A binder for this site on the DUF6221 family protein from Streptomyces hydrogenans faced a mixed chemical problem. The largely helical surface set aromatic and aliphatic side chains, which favor burial, among charged ones, which need water or a polar partner. No binding was measured: every structure and outcome here was computed.

Target sequence: MTGSEPAVSGIQEIFDFVSAQLDEDAKLATAVPPGPWAAGTGHADIPASQNTEAALHNARHTPSRVLAEVAFKRSVLEVYRPKPHRLHPDAEIPRMLRLLAAPYAEQPGYQEDWKP

Starting binder, 89 residues: SDREEAIELLREAIAELRKRAAETGEPKYSESAETLSKIREKLKAGGEMSLEDFYAYAQAYLKLDEDGDELPPEFLKILELLWMIIPSQ

A model of the two together, with the target as the first chain:
Amino acid sequence: MTGSEPAVSGIQEIFDFVSAQLDEDAKLATAVPPGPWAAGTGHADIPASQNTEAALHNARHTPSRVLAEVAFKRSVLEVYRPKPHRLHPDAEIPRMLRLLAAPYAEQPGYQEDWKP
Amino acid sequence: SDREEAIELLREAIAELRKRAAETGEPKYSESAETLSKIREKLKAGGEMSLEDFYAYAQAYLKLDEDGDELPPEFLKILELLWMIIPSQ
């Protein structure tokens, strides 16, 4: 409780952080070349000595799937958009916002007190 | 369990929306009640909660909230419960 000036609320801070992380995920997904990711489109180029679970994981996490997941998460995030007004109540950060932020805990700007 | 709690809270939310539909005649309330009813019936039948089901709930919530409706706090609790029961947790 140290701000002497109007400050971004805790809810606004975590909302903005998640929004920025979703923007970055979408940016990276759209920058990935469309293919091929592997011969026959399922990482068939991976040598026989490599882990087949890793190949299956990569095949499931296409850029188009990432973009769909971002769109879904934006829909959920929008439920928690702070109302535009000057009041900064001491409301606790909703658990859903904490859950949306948790995958980005290693990213710059994540705050440890956001953990769910 | 989160599933059992979600089923019960959805029952209450559906009843509230149907009450508002009857009082106002506005289609958003009956449409939202139908969306929630489909989710609830799936959960009662032991079905898996999908991302599509969760998205449908979130969209119904946003439509009602965007119009300035005062929604009971249980509607946000339902959103949290539905998220927790998606198998990818």
């Amino acid at each position: 409780m140290t701000g002497s000036e109007p400050a971004v609320s805790g809810i606004q801070e975590i909302f903005d952080f998640v929004s920025a992380q979703l923007d970055e995920d979408a940016k990276l997904a759209t920058a990935v070349p469309p293919g091929p990711w592997a011969a026959g489109t399922g990482h068939a180029d991976i040598p026989a000595s490599q882990n087949t679970e890793a190949a299956l994981h990569n095949a499931r996490h296409t850029p188009s799937r990432v973009l769909a997941e971002v769109a879904f998460k934006r829909s959920v995030l929008e439920v928690y958009r702070p109302k535009p007004h000057r009041l900064h109540p001491d409301a606790e950060i909703p658990r859903m916002l904490r859950l949306l932020a948790a995958p980005y805990a290693e990213q710059p700007g994540y705050q440890e007190d956001w953990k769910p | 369990s989160d599933r059992e709690e979600a089923i019960e809270l959805l029952r209450e939310a559906i009843a509230e929306l149907r009450k508002r539909a009857a009082e106002t005649g506005e289609p958003k309330y009956s449409e939202s009640a139908e969306t929630l009813s489909k989710i609830r019936e799936k959960l009662k039948a032991g079905g898996e909660m999908s991302l599509e089901d969760f998205y449908a709930y979130a969209q119904a919530y946003l439509k009602l909230d965007e119009d300035g409706d005062e929604l009971p706090p249980e509607f946000l609790k339902i959103l949290e419960l539905l998220w927790m029961i998606i198998p990818s947790q």

The binder initially met the target with its third and fourth helices. Each step mutated the running best, beginning with this design.

The first step, L62M+E80K, was predicted to make the binder less potent. Leu62 had rested against target Glu78 and Val79, and Glu80 against target Met96. One mutation added flexibility and the other reversed a charge, but no reliable pose emerged to show which mattered.

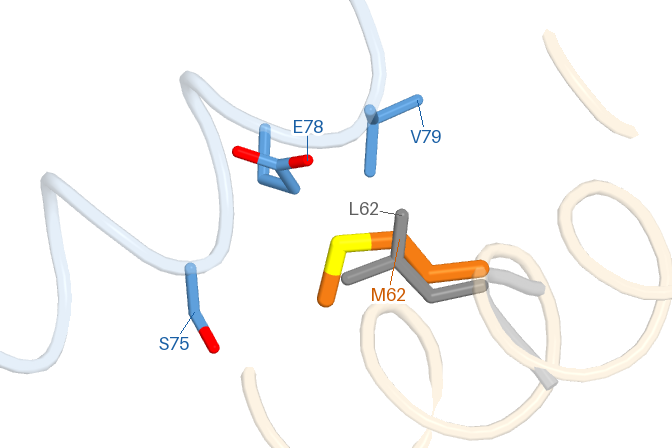
L62M overlaid on the earlier pose near Ser75, Glu78 and Val79, with the old side chain gray, the new orange and target residues blue. Only one of the repeated predictions is pictured each time, with dashes for its possible hydrogen bonds; the discussion ignores those that don't recur across predictions.

F54Y+Y55I gave a binder likely looser than the running best. Both original rings had touched target Phe72. Adding a hydroxyl to one and replacing the other with a branched chain may have disturbed that packing, though the pose was uncertain.

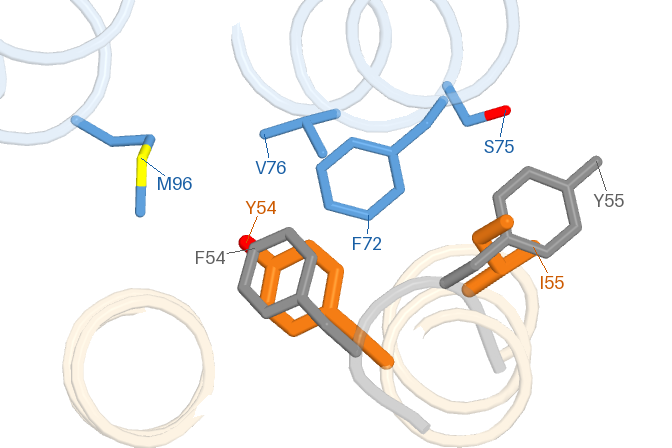
F54Y+Y55I beside target Phe72, Ser75 and Val76.

The computed effect of L79Y+E80Y was a less stable complex, without a dependable pose. Binder Leu79 had fitted against target Val79 and Tyr80, and two adjacent new rings may have crowded this region.

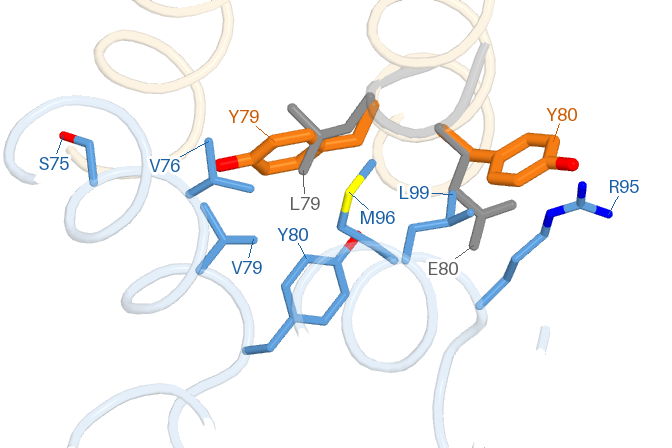
L79Y+E80Y overlaid on the earlier pose near target Val79, Tyr80 and Met96.

According to the prediction, L51I+L62F bound worse. Leu51 had touched target Phe72, and Leu62 target Glu78 and Val79. Both replacements stayed hydrophobic, suggesting that shape mattered, but their placement was unresolved.

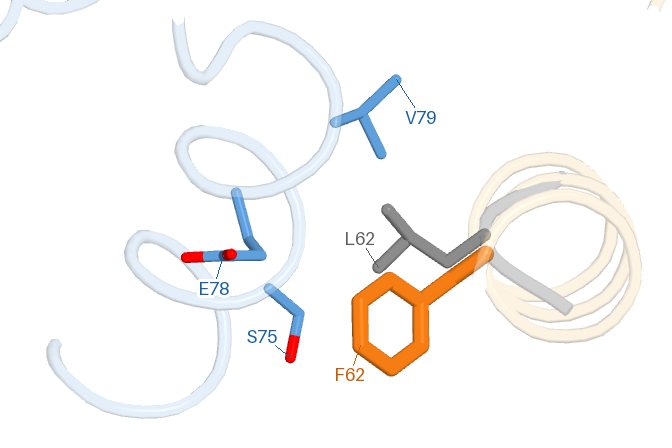
L62F beside target Ser75, Glu78 and Val79.

L51S+Y55S+D65G+L76M engaged the target less strongly in the model, which found no convincing pose. The mutations shrank two partners of target Phe72, removed the acid paired with target Lys83 and altered a contact with target Tyr80. Any of these could have been responsible.

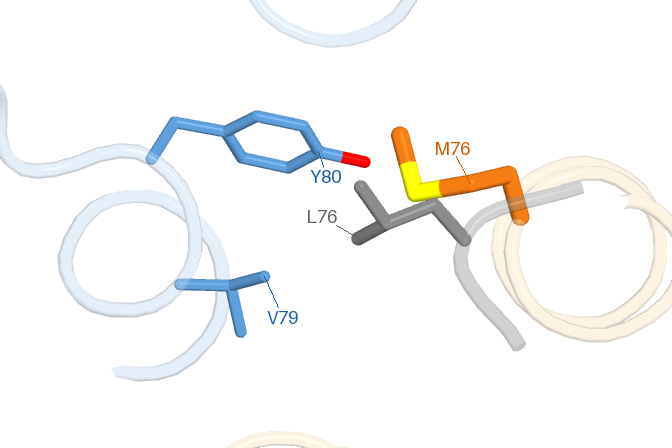
L76M beside target Val79 and Tyr80.

Y55H+E80N was also expected to lower potency. Histidine offered a smaller, more polar ring to target Phe72 and Ser75, and asparagine a shorter reach toward target Met96. The new contacts could not be established.

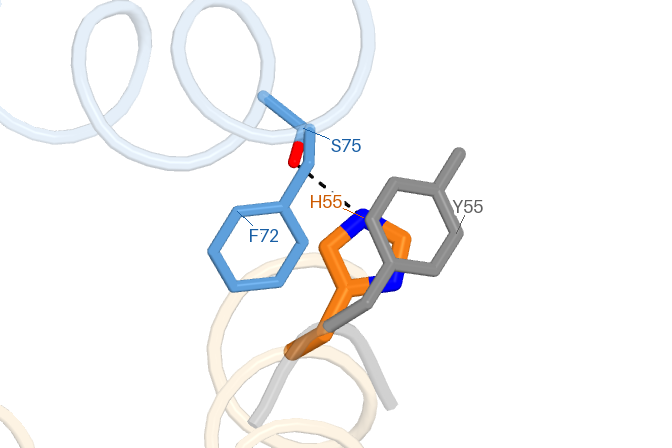
Y55H beside target Phe72 and Ser75.

Y55F+Y61M+L76F+L79W was likely a looser binder, again with no trustworthy pose. Binder Tyr61, Leu76 and Leu79 had surrounded target Val79 and Tyr80, so swapping one ring out and two in may have spoiled the fit. The starting design remained the running best.

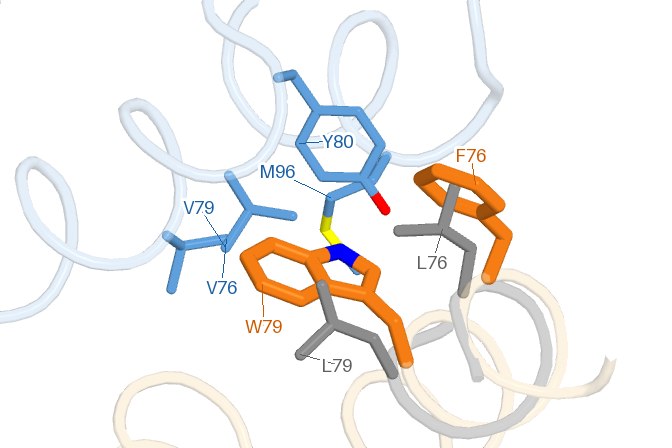
L76F+L79W overlaid on the earlier pose near target Val76, Val79 and Tyr80.

L62N+E80R was predicted to stabilize the complex and became the running best. Asn62 kept the contact with target Glu78 and added hydrogen bonds to the backbone of target Ser75 and Val79, which leucine's side chain cannot make. Arg80 traded target Met96 for a salt bridge with target Glu92, though it lay near the like charge of target Arg95. Either mutation could have supplied the gain, which came despite binder Leu51 losing target Phe72.

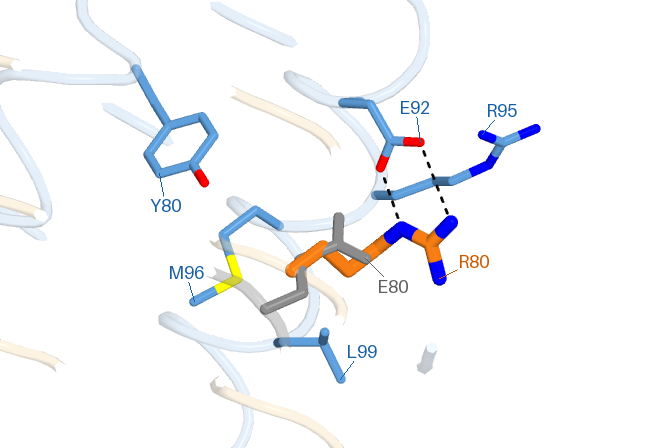
E80R beside target Glu92, Arg95 and Met96.

According to the prediction, R40Y+L51F+A58P+R80E bound far better, and all four mutations were carried forward. The pose shifted. Where Leu51 had lacked a steady partner, Phe51 lay against target Arg65, Glu69 and Phe72, plausibly because a broad ring could span them. Pro58, in the third helix, added target Phe72 and Ser75 to alanine's contact with Val76. Glu80 returned to target Met96, so the arginine's salt bridge was dispensable here. Binder position 40, in the second helix, had no steady contact before or after.

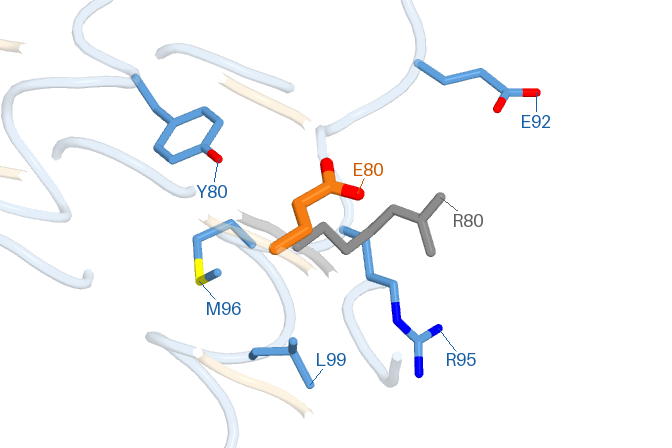
R80E beside target Glu92, Arg95 and Met96.

D53E+M84K engaged the target far less strongly in the model. Binder position 53 stayed off the interface, while Lys84 lost methionine's glancing contact with target Arg95 and Leu99. Repulsion from Arg95 was possible, but the contacts did little to explain so large a drop.

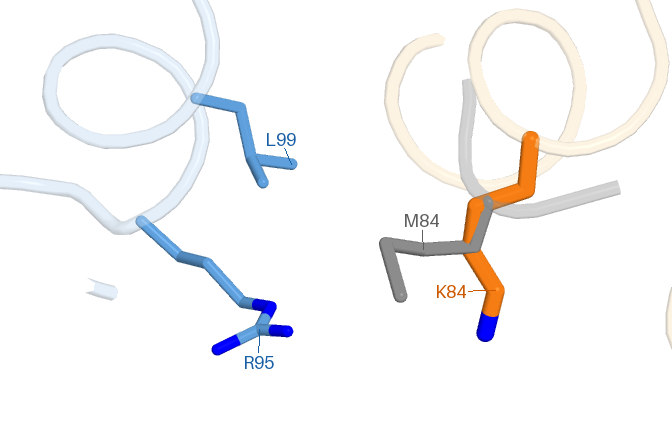
M84K beside target Arg95 and Leu99.

F51L+W83G was expected to render the binder far less potent, and it had no reliable pose. Besides losing the Phe51 ring, it removed Trp83, which had bridged target Phe72, Met96 and Leu100. Glycine could cover none of that surface and also tends to weaken helices.

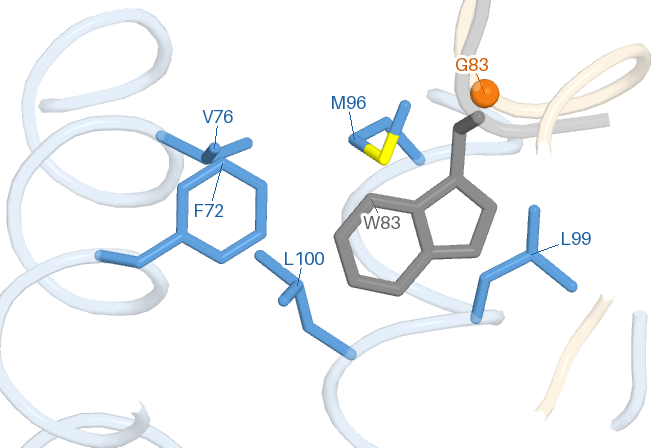
W83G beside target Phe72, Met96 and Leu100.

E52K+L79E was likely far looser, with its placement unresolved. Binder Glu52 had formed a salt bridge with target Arg65, which lysine would repel. L79E put a charge where leucine had nestled among target Val76, Val79 and Tyr80. Both were plausible penalties.

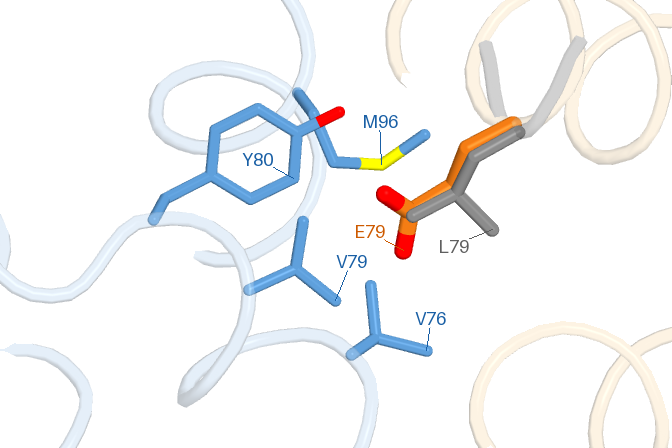
L79E overlaid on the earlier pose near target Val76, Val79 and Tyr80.

The computed effect of Y55K+L82I was a more stable complex, making this the running best. Lys55 kept tyrosine's contact with target Phe72 and added Ala71, presumably through its long hydrocarbon stem. Ile82 reached target Phe72 where leucine had made no steady contact, and binder Ile86 joined it. Fuller enclosure of that ring may have outweighed binder Leu76 leaving target Tyr80.

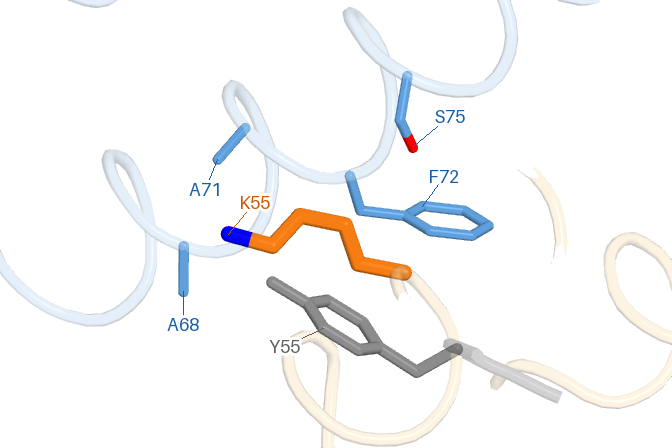
Y55K beside target Ala71 and Phe72.

According to the prediction, F51T+E80A bound far worse. Phe51 had by then covered target Arg65, Ala68, Glu69 and Phe72, of which threonine retained only Phe72. Ala80 lost target Met96, and new backbone hydrogen bonds to target Tyr80 apparently did not compensate.

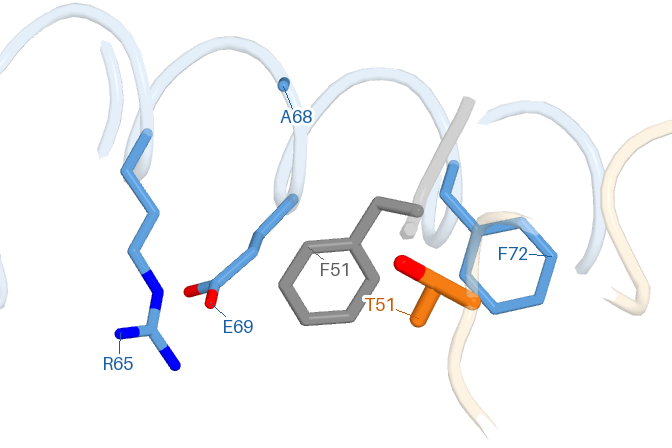
F51T beside target Arg65, Ala68, Glu69 and Phe72.

F51A+K55I engaged the target far less strongly in the model. Ala51 had no steady contact, and Ile55 kept target Phe72 but lost Ala71. Shrinking Phe51 had repeatedly accompanied large losses, which implicated the ring, although it was never mutated alone.

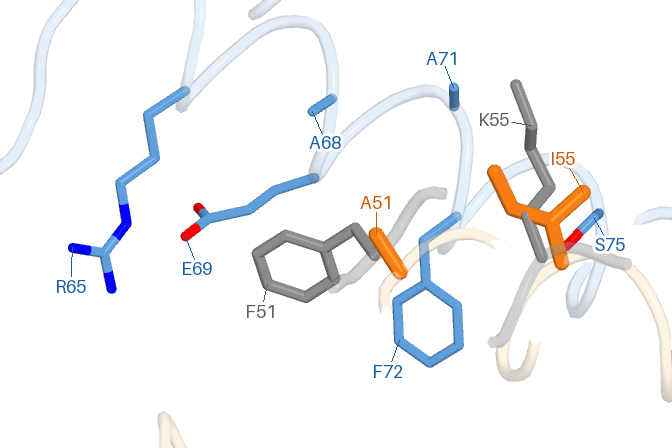
F51A+K55I beside target Arg65, Ala68, Glu69, Ala71 and Phe72.

N62L+L76I was predicted to cut potency sharply. Leu62 touched target Ser75, Glu78 and Val79 but lost asparagine's hydrogen bonds, and binder Lys55 came away from target Ala71 and Phe72. Binder position 76 only grazed the target either way, so the missing hydrogen bonds seemed the likelier cause.

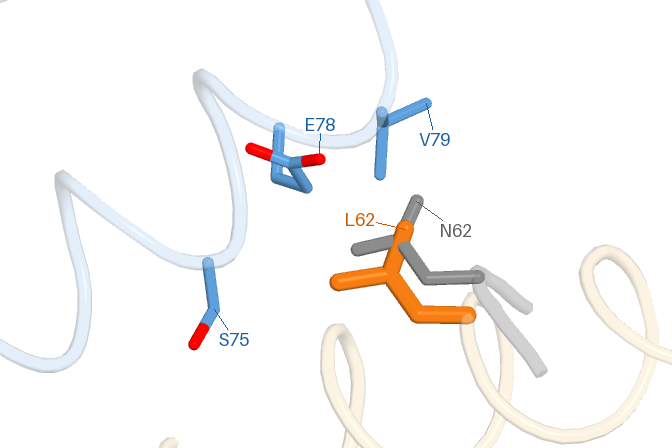
N62L beside target Ser75, Glu78 and Val79.

K55Y+L79Y was likely looser than the running best. Tyr55 met target Ser75 instead of Ala71 and Phe72, and Tyr79 lost leucine's contact with target Val76. The pose shifted, taking binder Phe51 off target Arg65, Ala68 and Glu69, perhaps to accommodate the bulkier rings.

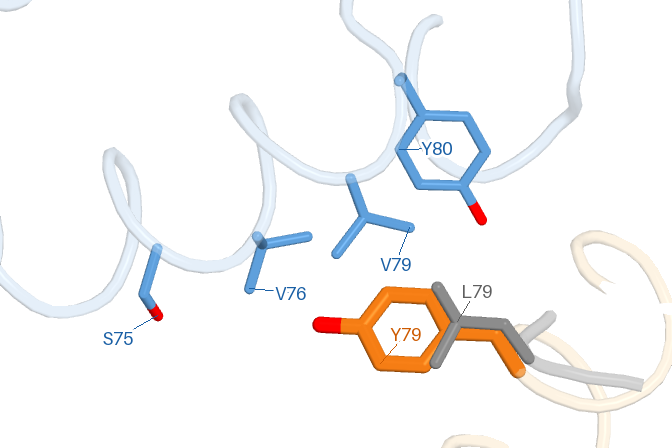
L79Y near target Val76, Val79 and Tyr80, with the old binder overlaid on the new pose.

F54L+L79T+E80W+I82L greatly destabilized the modelled complex. Leu54 and Thr79 kept their predecessors' partners, but Leu82 only brushed target Phe72. Trp80 spread over target Met96, Leu99 and Leu100, while binder Trp83 lost target Phe72 and Met96. The new tryptophan may have displaced the old, so added contacts need not mean a better fit.

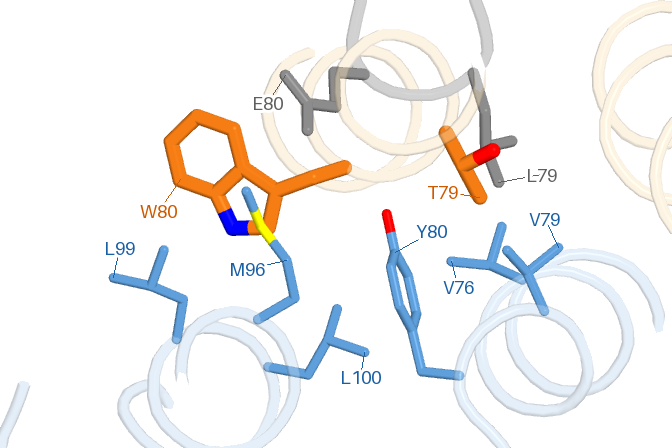
L79T+E80W beside target Val76, Val79, Tyr80, Met96, Leu99 and Leu100.

The best design overall was the one reached with Y55K+L82I, carrying R40Y+L51F+Y55K+A58P+L62N+L82I relative to the start. It was predicted to bind far better than the starting design, with a confidently modelled interface.

Final binder: SDREEAIELLREAIAELRKRAAETGEPKYSESAETLSKIYEKLKAGGEMSFEDFKAYPQAYNKLDEDGDELPPEFLKILELIWMIIPSQ

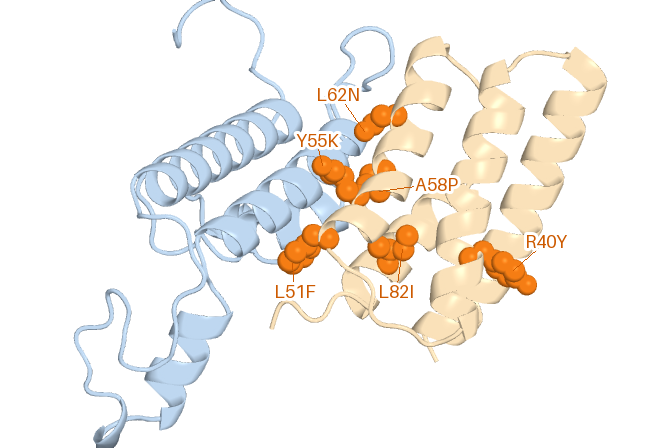
The final complex, with the target pale blue, the binder pale orange and side chains that differ from the start as orange spheres.

The predictions favored enclosing target Phe72, which the binder did with Phe51, Phe54, Lys55, Ile82, Trp83 and Ile86. They favored large aromatics at binder positions 51 and 83, the first reaching target Arg65, Ala68 and Glu69, the second target Lys73, Met96, Leu99 and Leu100. Position 55 suited a long, flexible chain and position 82 a branched hydrophobe. Along target Val76, Val79 and Tyr80, the favored partners were compact Pro58, aromatic Tyr61 and moderately sized Leu79.

Among polar residues, the predictions favored binder Asn62 for hydrogen bonding to the target backbone and Asp65 for pairing with target Lys83 and Arg86, with Glu80 retained against target Met96. They disfavored designs that shrank Phe51 or Trp83, returned leucine to position 62, put a ring or charge at position 79, added tryptophan at position 80, or placed lysine at 52 or 84 near the target's arginines. Because mutations always came in groups, each of these preferences remained an inference.